Fitting an antibody to a bacterial DUF1330 protein

The starting design is an antibody Fv modelled against a bacterial DUF1330 domain-containing protein. Both antibody chains sit against a lysine-rich helix and the loop that follows it, while the heavy chain also reaches a second helix. All structures and binding effects described here are computed, not measured.

Target sequence: MQTSYLNPTDESAKKLFSKRISGEVIMLNLLRFKEIADYSQYSDIAPITPITGKEAYQLYIDQTLPFLEKSGGEIMLLGKSEHFFIGPMEEKWDLVMIIKQKSLDSFLSFASDPKYQVVIGHREAAIDDSRLLPIEAISSLL

Starting design: VH: QVQLVQSGAEVKKPGASVKVSCKASGYNNNFGYVNWVRQAPGQGLEWMGEIFFALGSKYYDEKFQGRVTMTRDTSISTAYMELSRLRSDDTAVYYCAREVFGEEEPRGYWGQGTTVTVSS VL: DIQMTQSPSFLSASVGDRVTITCRASQSIDDYLAWYQQKPEKAPKRLIYKASTLSSGVPSRFSGSGSGTEFTLTISSLQPEDFATYYCQQYDDLTDTFGQGTKLEIK

Numbering is sequential along each chain. Antibody residues are marked heavy or light, and unmarked residues belong to the target. At the outset, K14 forms salt bridges with heavy E50 and light D96, R20 reaches between the chains, and heavy-chain aromatics cover F17. Each step mutates the current lead, the best design so far.

Q: Heavy E99 forms a salt bridge with R20, and light Y91 rests against K19 and R20. What does heavy E99Y + light Y91W do?

A: It ranks worse than the start, with no reliable placement on the target. Lost charge pairing or crowding around R20 could be responsible.

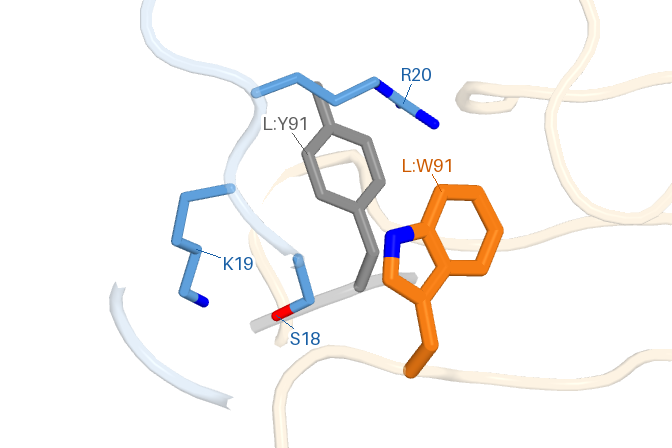
Light Y91W beside S18, K19 and R20, with the old side chain gray, the new one orange and target residues blue. Dashes in these pictures mark polar contacts in a single prediction; the description keeps to bonds found in a majority of the models.

Q: Heavy Y33 contacts K14 and F17, heavy L55 grazes P8, and heavy S57 meets D10. How does heavy Y33D + L55A + S57T fare?

A: It is expected to hurt. The new contacts are uncertain, but a charged aspartate may be a poor neighbor for nonpolar F17.

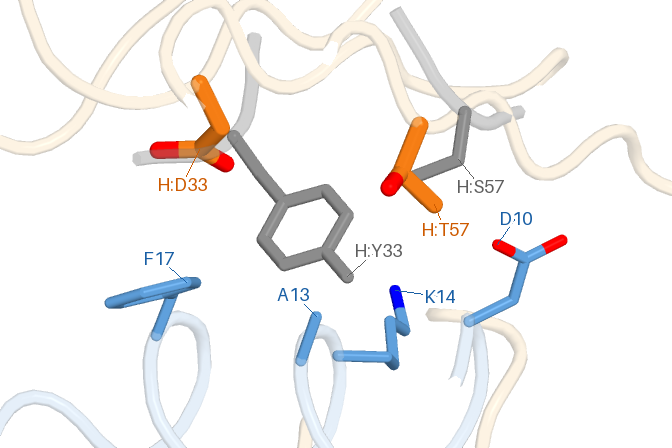
Heavy Y33D and S57T near D10, A13, K14 and F17.

Q: Heavy G102 hydrogen-bonds to G23, backbone to backbone. What about heavy L55Y + E99Q + G102N, which also changes the residues by P8 and R20?

A: The variant underperforms in silico, and its pose is unresolved. Glutamine cannot balance the charge of R20, and the loop may need glycine's flexibility.

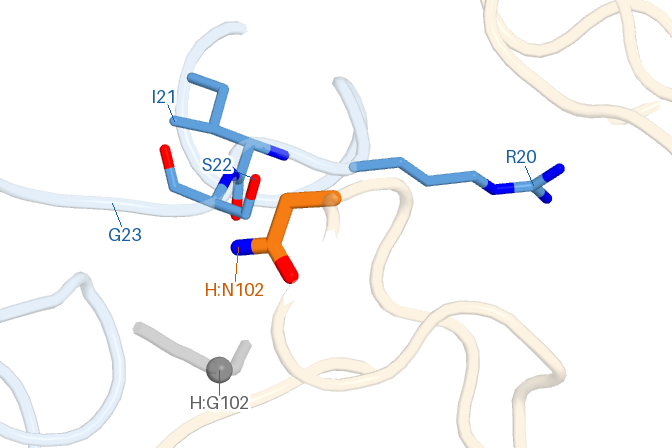
Heavy G102N, laid onto the earlier design's pose, near R20, I21, S22 and G23.

Q: Heavy N28 has no lasting contact, heavy P106 lies against R20 and S22, and light D92 pairs with K19. What follows from heavy N28Q + heavy P106W + light D92Q?

A: This is predicted to impair binding. Without a dependable structure, an oversized tryptophan and a lost salt bridge are only possible explanations.

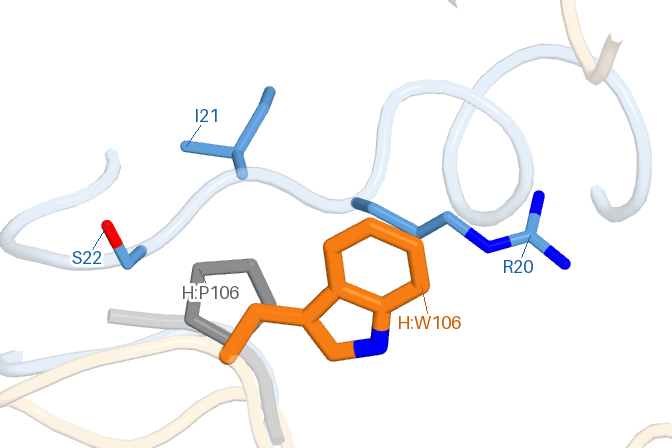
Heavy P106W beside R20, I21 and S22.

Q: Heavy Y59 touches K14, while light D92 and light D96 pair with K19 and K14 respectively. How does heavy Y59D + light D92T + light D96I compare?

A: It ranks worse, so the start remains the current lead. No clear pose emerges, though depriving two lysines of acidic partners is plausibly costly.

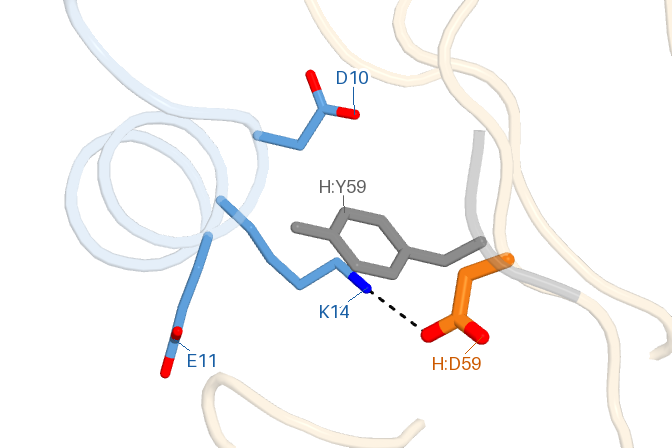
Heavy Y59D near D10, E11 and K14.

Q: Heavy F31 only brushes D105 and L108, and heavy G108 makes no consistent contact. What does heavy F31T + G108E do?

A: It ranks far better and becomes the current lead. Heavy T31 nestles against D105 and L108 and hydrogen-bonds to D105, although heavy E99 loses its salt bridge. A small hydroxyl-bearing side chain seems to suit this acidic spot. Heavy E108 has no steady contact here, but the two mutations' effects cannot be separated.

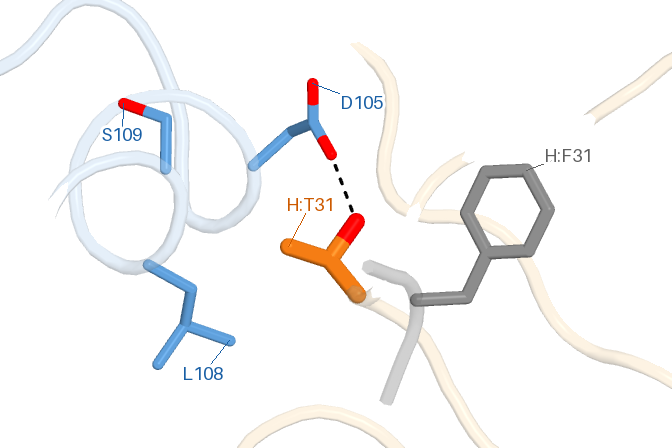
Heavy F31T beside D105, L108 and S109.

Q: Heavy Y59 meets K14, light D92 pairs with K19, and light L94 now lies against E11 and K15. What about heavy Y59M + light D92E + light L94I?

A: It is expected to hurt considerably. Heavy M59 loses contact, light E92 shifts its salt bridge to K15, and light I94 only skims K14. Poorer packing along the helix is a likely cause.

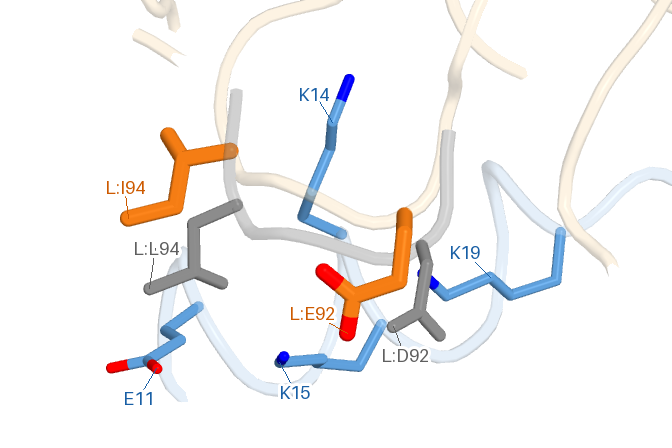
Light L94I and D92E near E11, K14, K15 and K19.

Q: Light Y91 covers K19 and R20, light D93 grazes K14, and light L94 contacts E11 and K15. How does light Y91T + D93Y + L94D fare?

A: It ranks far worse and cannot be placed with confidence. Threonine offers less packing surface than tyrosine, and light D94 may repel E11.

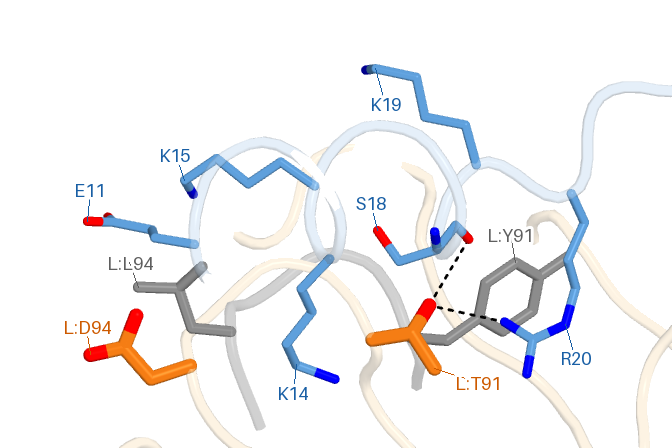
Light Y91T and L94D near E11, K14, K15, K19 and R20.

Q: Heavy A54 touches L108, light Y32 touches K19, and light L94 still meets E11 and K15. What comes of heavy A54V + light Y32W + light L94I?

A: Though chemically conservative, the set is predicted to impair binding greatly. Its geometry is uncertain, but these sites may be sensitive to size and branching.

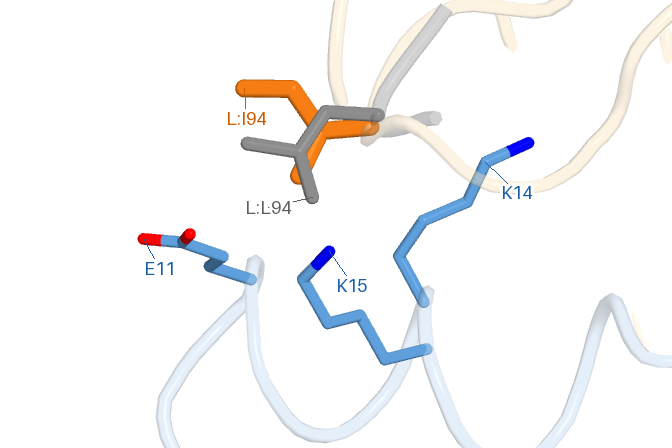
Light L94I beside E11, K14 and K15.

Q: Heavy Y33 now contacts F17 and S18, heavy V100 has no regular partner, and heavy P106 touches R20. What does heavy Y33V + V100Y + P106V do?

A: It outperforms the current lead in silico, and all three mutations carry forward. Heavy V106 spans R20, I21 and S22, and heavy E99 regains its salt bridge. Heavy V33 loses contact and heavy Y100 just reaches D105, so the gain may come from a closer fit around R20.

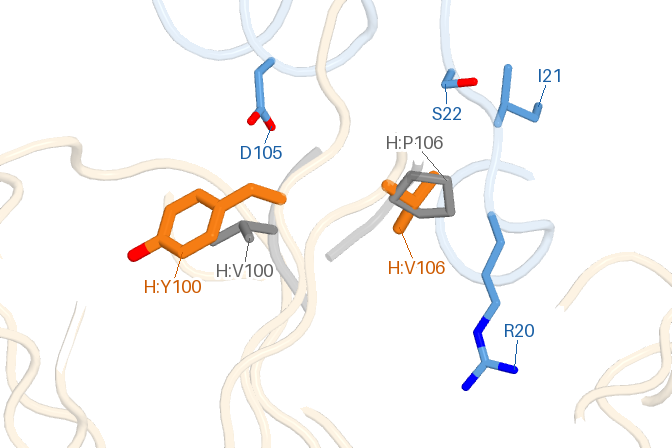
Heavy P106V and V100Y near R20, I21, S22 and D105.

Q: With heavy G102 bonded to G23 and heavy V106 lying along R20 to S22, how does heavy G102E + V106L compare?

A: It ranks worse. Heavy E102 loses the backbone bond, heavy L106 keeps only R20, and heavy T31 lets go of D105. The larger side chains may shift how the loop sits.

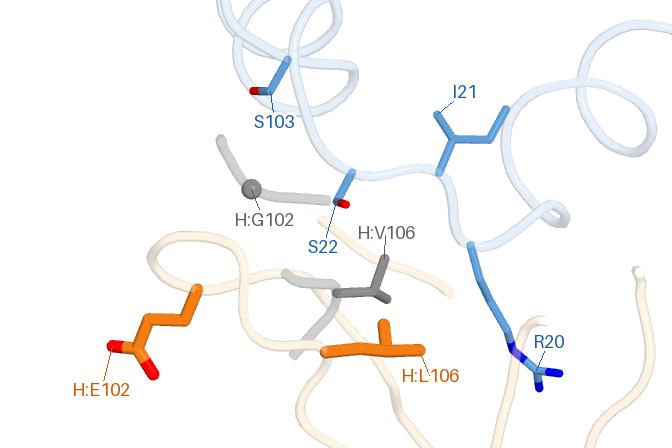
Heavy V106L and G102E near R20, I21, S22 and S103.

Q: Heavy F101 contacts F17, R20 and L104, heavy G102 bonds to G23, and light L94 spans E11, K14 and K15. What about heavy F101W + heavy G102E + light L94Q?

A: This step is expected to hurt. Heavy W101 adds a hydrogen bond to the F17 backbone, and heavy E102 keeps the G23 bond but sits near the like-charged D105. That repulsion, along with light Q94 merely brushing K14, may outweigh the new bond.

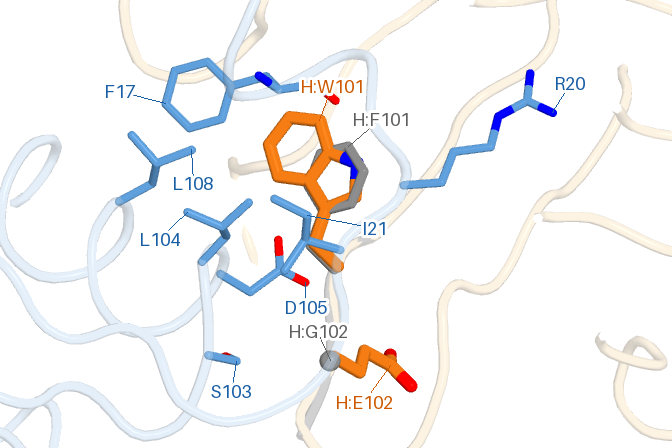
Heavy F101W and G102E near F17, L104, D105 and L108.

Q: Heavy T31 hydrogen-bonds to D105, heavy F101 sits among F17, R20 and L104, and light A34 grazes R20. What follows from heavy T31R + heavy F101H + light A34W?

A: The combination underperforms in silico. Heavy H101 keeps the same partners and light W34 presses against R20, which gains salt bridges. Heavy R31 touches only D105, without pairing with it, so losing threonine's fit may be the cost.

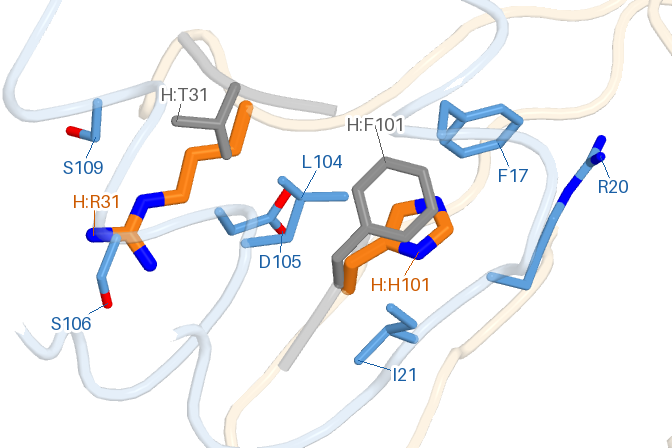
Heavy F101H and T31R near F17, R20, L104, D105 and S109.

Q: Heavy T31 bonds to D105, light Y49 rests on R20, and light D96 pairs with K14. How does heavy T31L + light Y49N + light D96Q fare?

A: It ranks worse. Light N49 gains a hydrogen bond to R20 as light Y36 loses one. Heavy L31 preserves packing but not the D105 bond, and light Q96 gives up the salt bridge, suggesting that polar losses dominate.

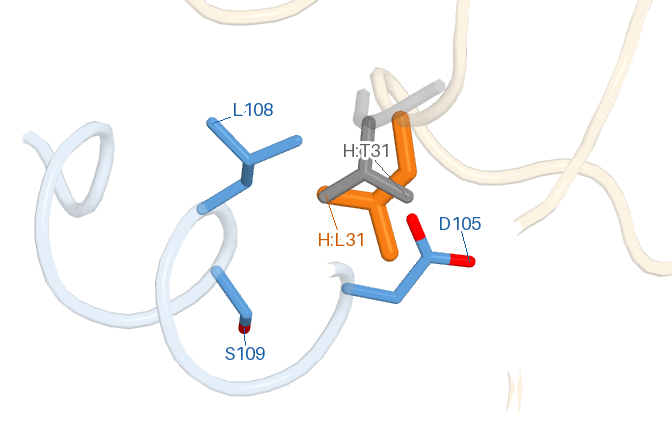
Heavy T31L beside D105, L108 and S109.

Q: Heavy F52 covers A13, K14 and F17, heavy F101 meets F17, R20 and L104, and heavy V106 follows R20 to S22. What does heavy F52I + F101N + V106P do?

A: It is predicted to improve binding and becomes the current lead. Heavy N101 hydrogen-bonds to the backbones of F17 and I21 while still touching L104. Heavy I52 keeps A13 and F17, and the restored heavy P106 keeps R20. Asparagine's amide may satisfy backbone groups that phenylalanine cannot, offsetting the loss of the bond between heavy T31 and D105.

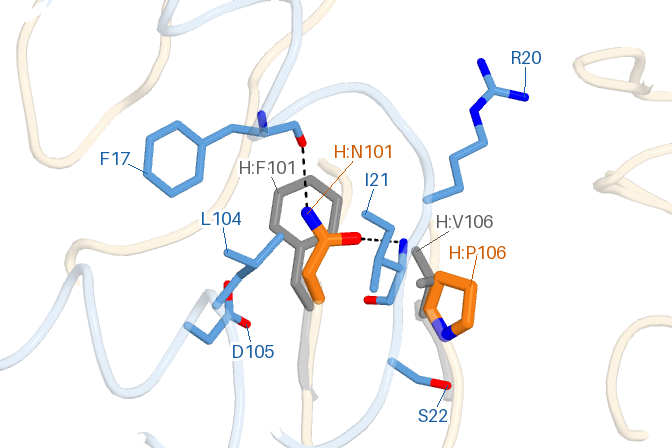
Heavy F101N and V106P near F17, R20, I21, S22, L104 and D105.

Q: Heavy I52 contacts A13 and F17, heavy Y100 now rests on D105, and heavy E103 touches K102 and bonds to G23. What about heavy I52Y + Y100L + E103D?

A: It underperforms by a wide margin in silico. Heavy Y52 adds contact with K14 and a hydrogen bond to S18, but heavy L100 scarcely reaches D105 and heavy D103 loses K102. Those losses may matter, though they hardly explain so large a drop.

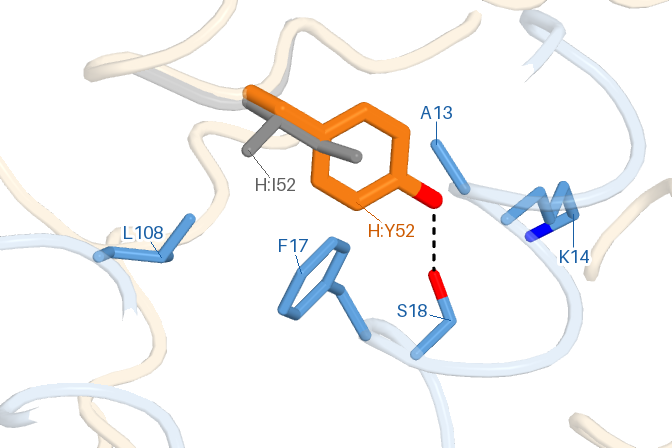
Heavy I52Y near A13, K14, F17, S18 and L108.

The best design comes from step 15 and ranks far better than the start, with a confidently predicted interface. It carries heavy F31T + Y33V + F52I + V100Y + F101N + G108E and an unchanged light chain.

Final design: VH: QVQLVQSGAEVKKPGASVKVSCKASGYNNNTGVVNWVRQAPGQGLEWMGEIIFALGSKYYDEKFQGRVTMTRDTSISTAYMELSRLRSDDTAVYYCAREYNGEEEPREYWGQGTTVTVSS VL: DIQMTQSPSFLSASVGDRVTITCRASQSIDDYLAWYQQKPEKAPKRLIYKASTLSSGVPSRFSGSGSGTEFTLTISSLQPEDFATYYCQQYDDLTDTFGQGTKLEIK

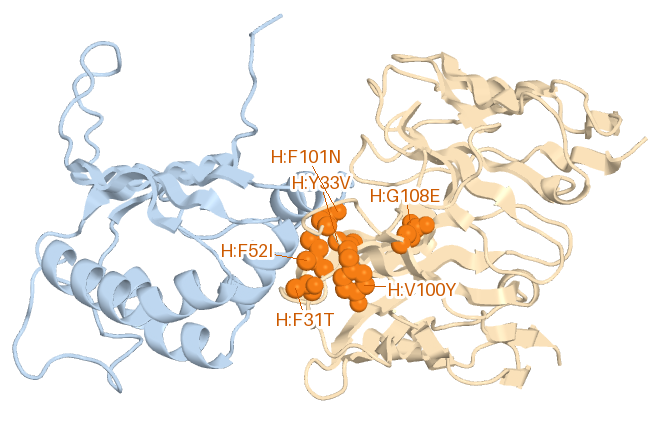
The final complex, with the target pale blue, the binder pale orange and side chains that differ from the start as orange spheres.

What does this target want? Mutations always come in groups here, so single-position preferences are inferences. Along the lysine-rich helix, the predictions favor acids at heavy 50 and light 96 for K14, flanked by heavy Y59 and light L94. Aliphatic side chains at heavy 33, 52 and 55 suffice to cover F17. K19 takes the rings of light Y32 and light Y91, while R20 takes hydrogen bonds from light Y36 and light Q89, with heavy E99 alongside.

Toward the target's loop and second helix, the predictions favor compact residues: threonine at heavy 31, asparagine at heavy 101, glycine at heavy 102, and proline or valine at heavy 106, with the longer heavy Y100 and heavy E103 reaching D105 and K102. They disfavor bulk at heavy 31, 102 and 106, removing the acids beside K14 and R20, and replacing light L94, even with isoleucine.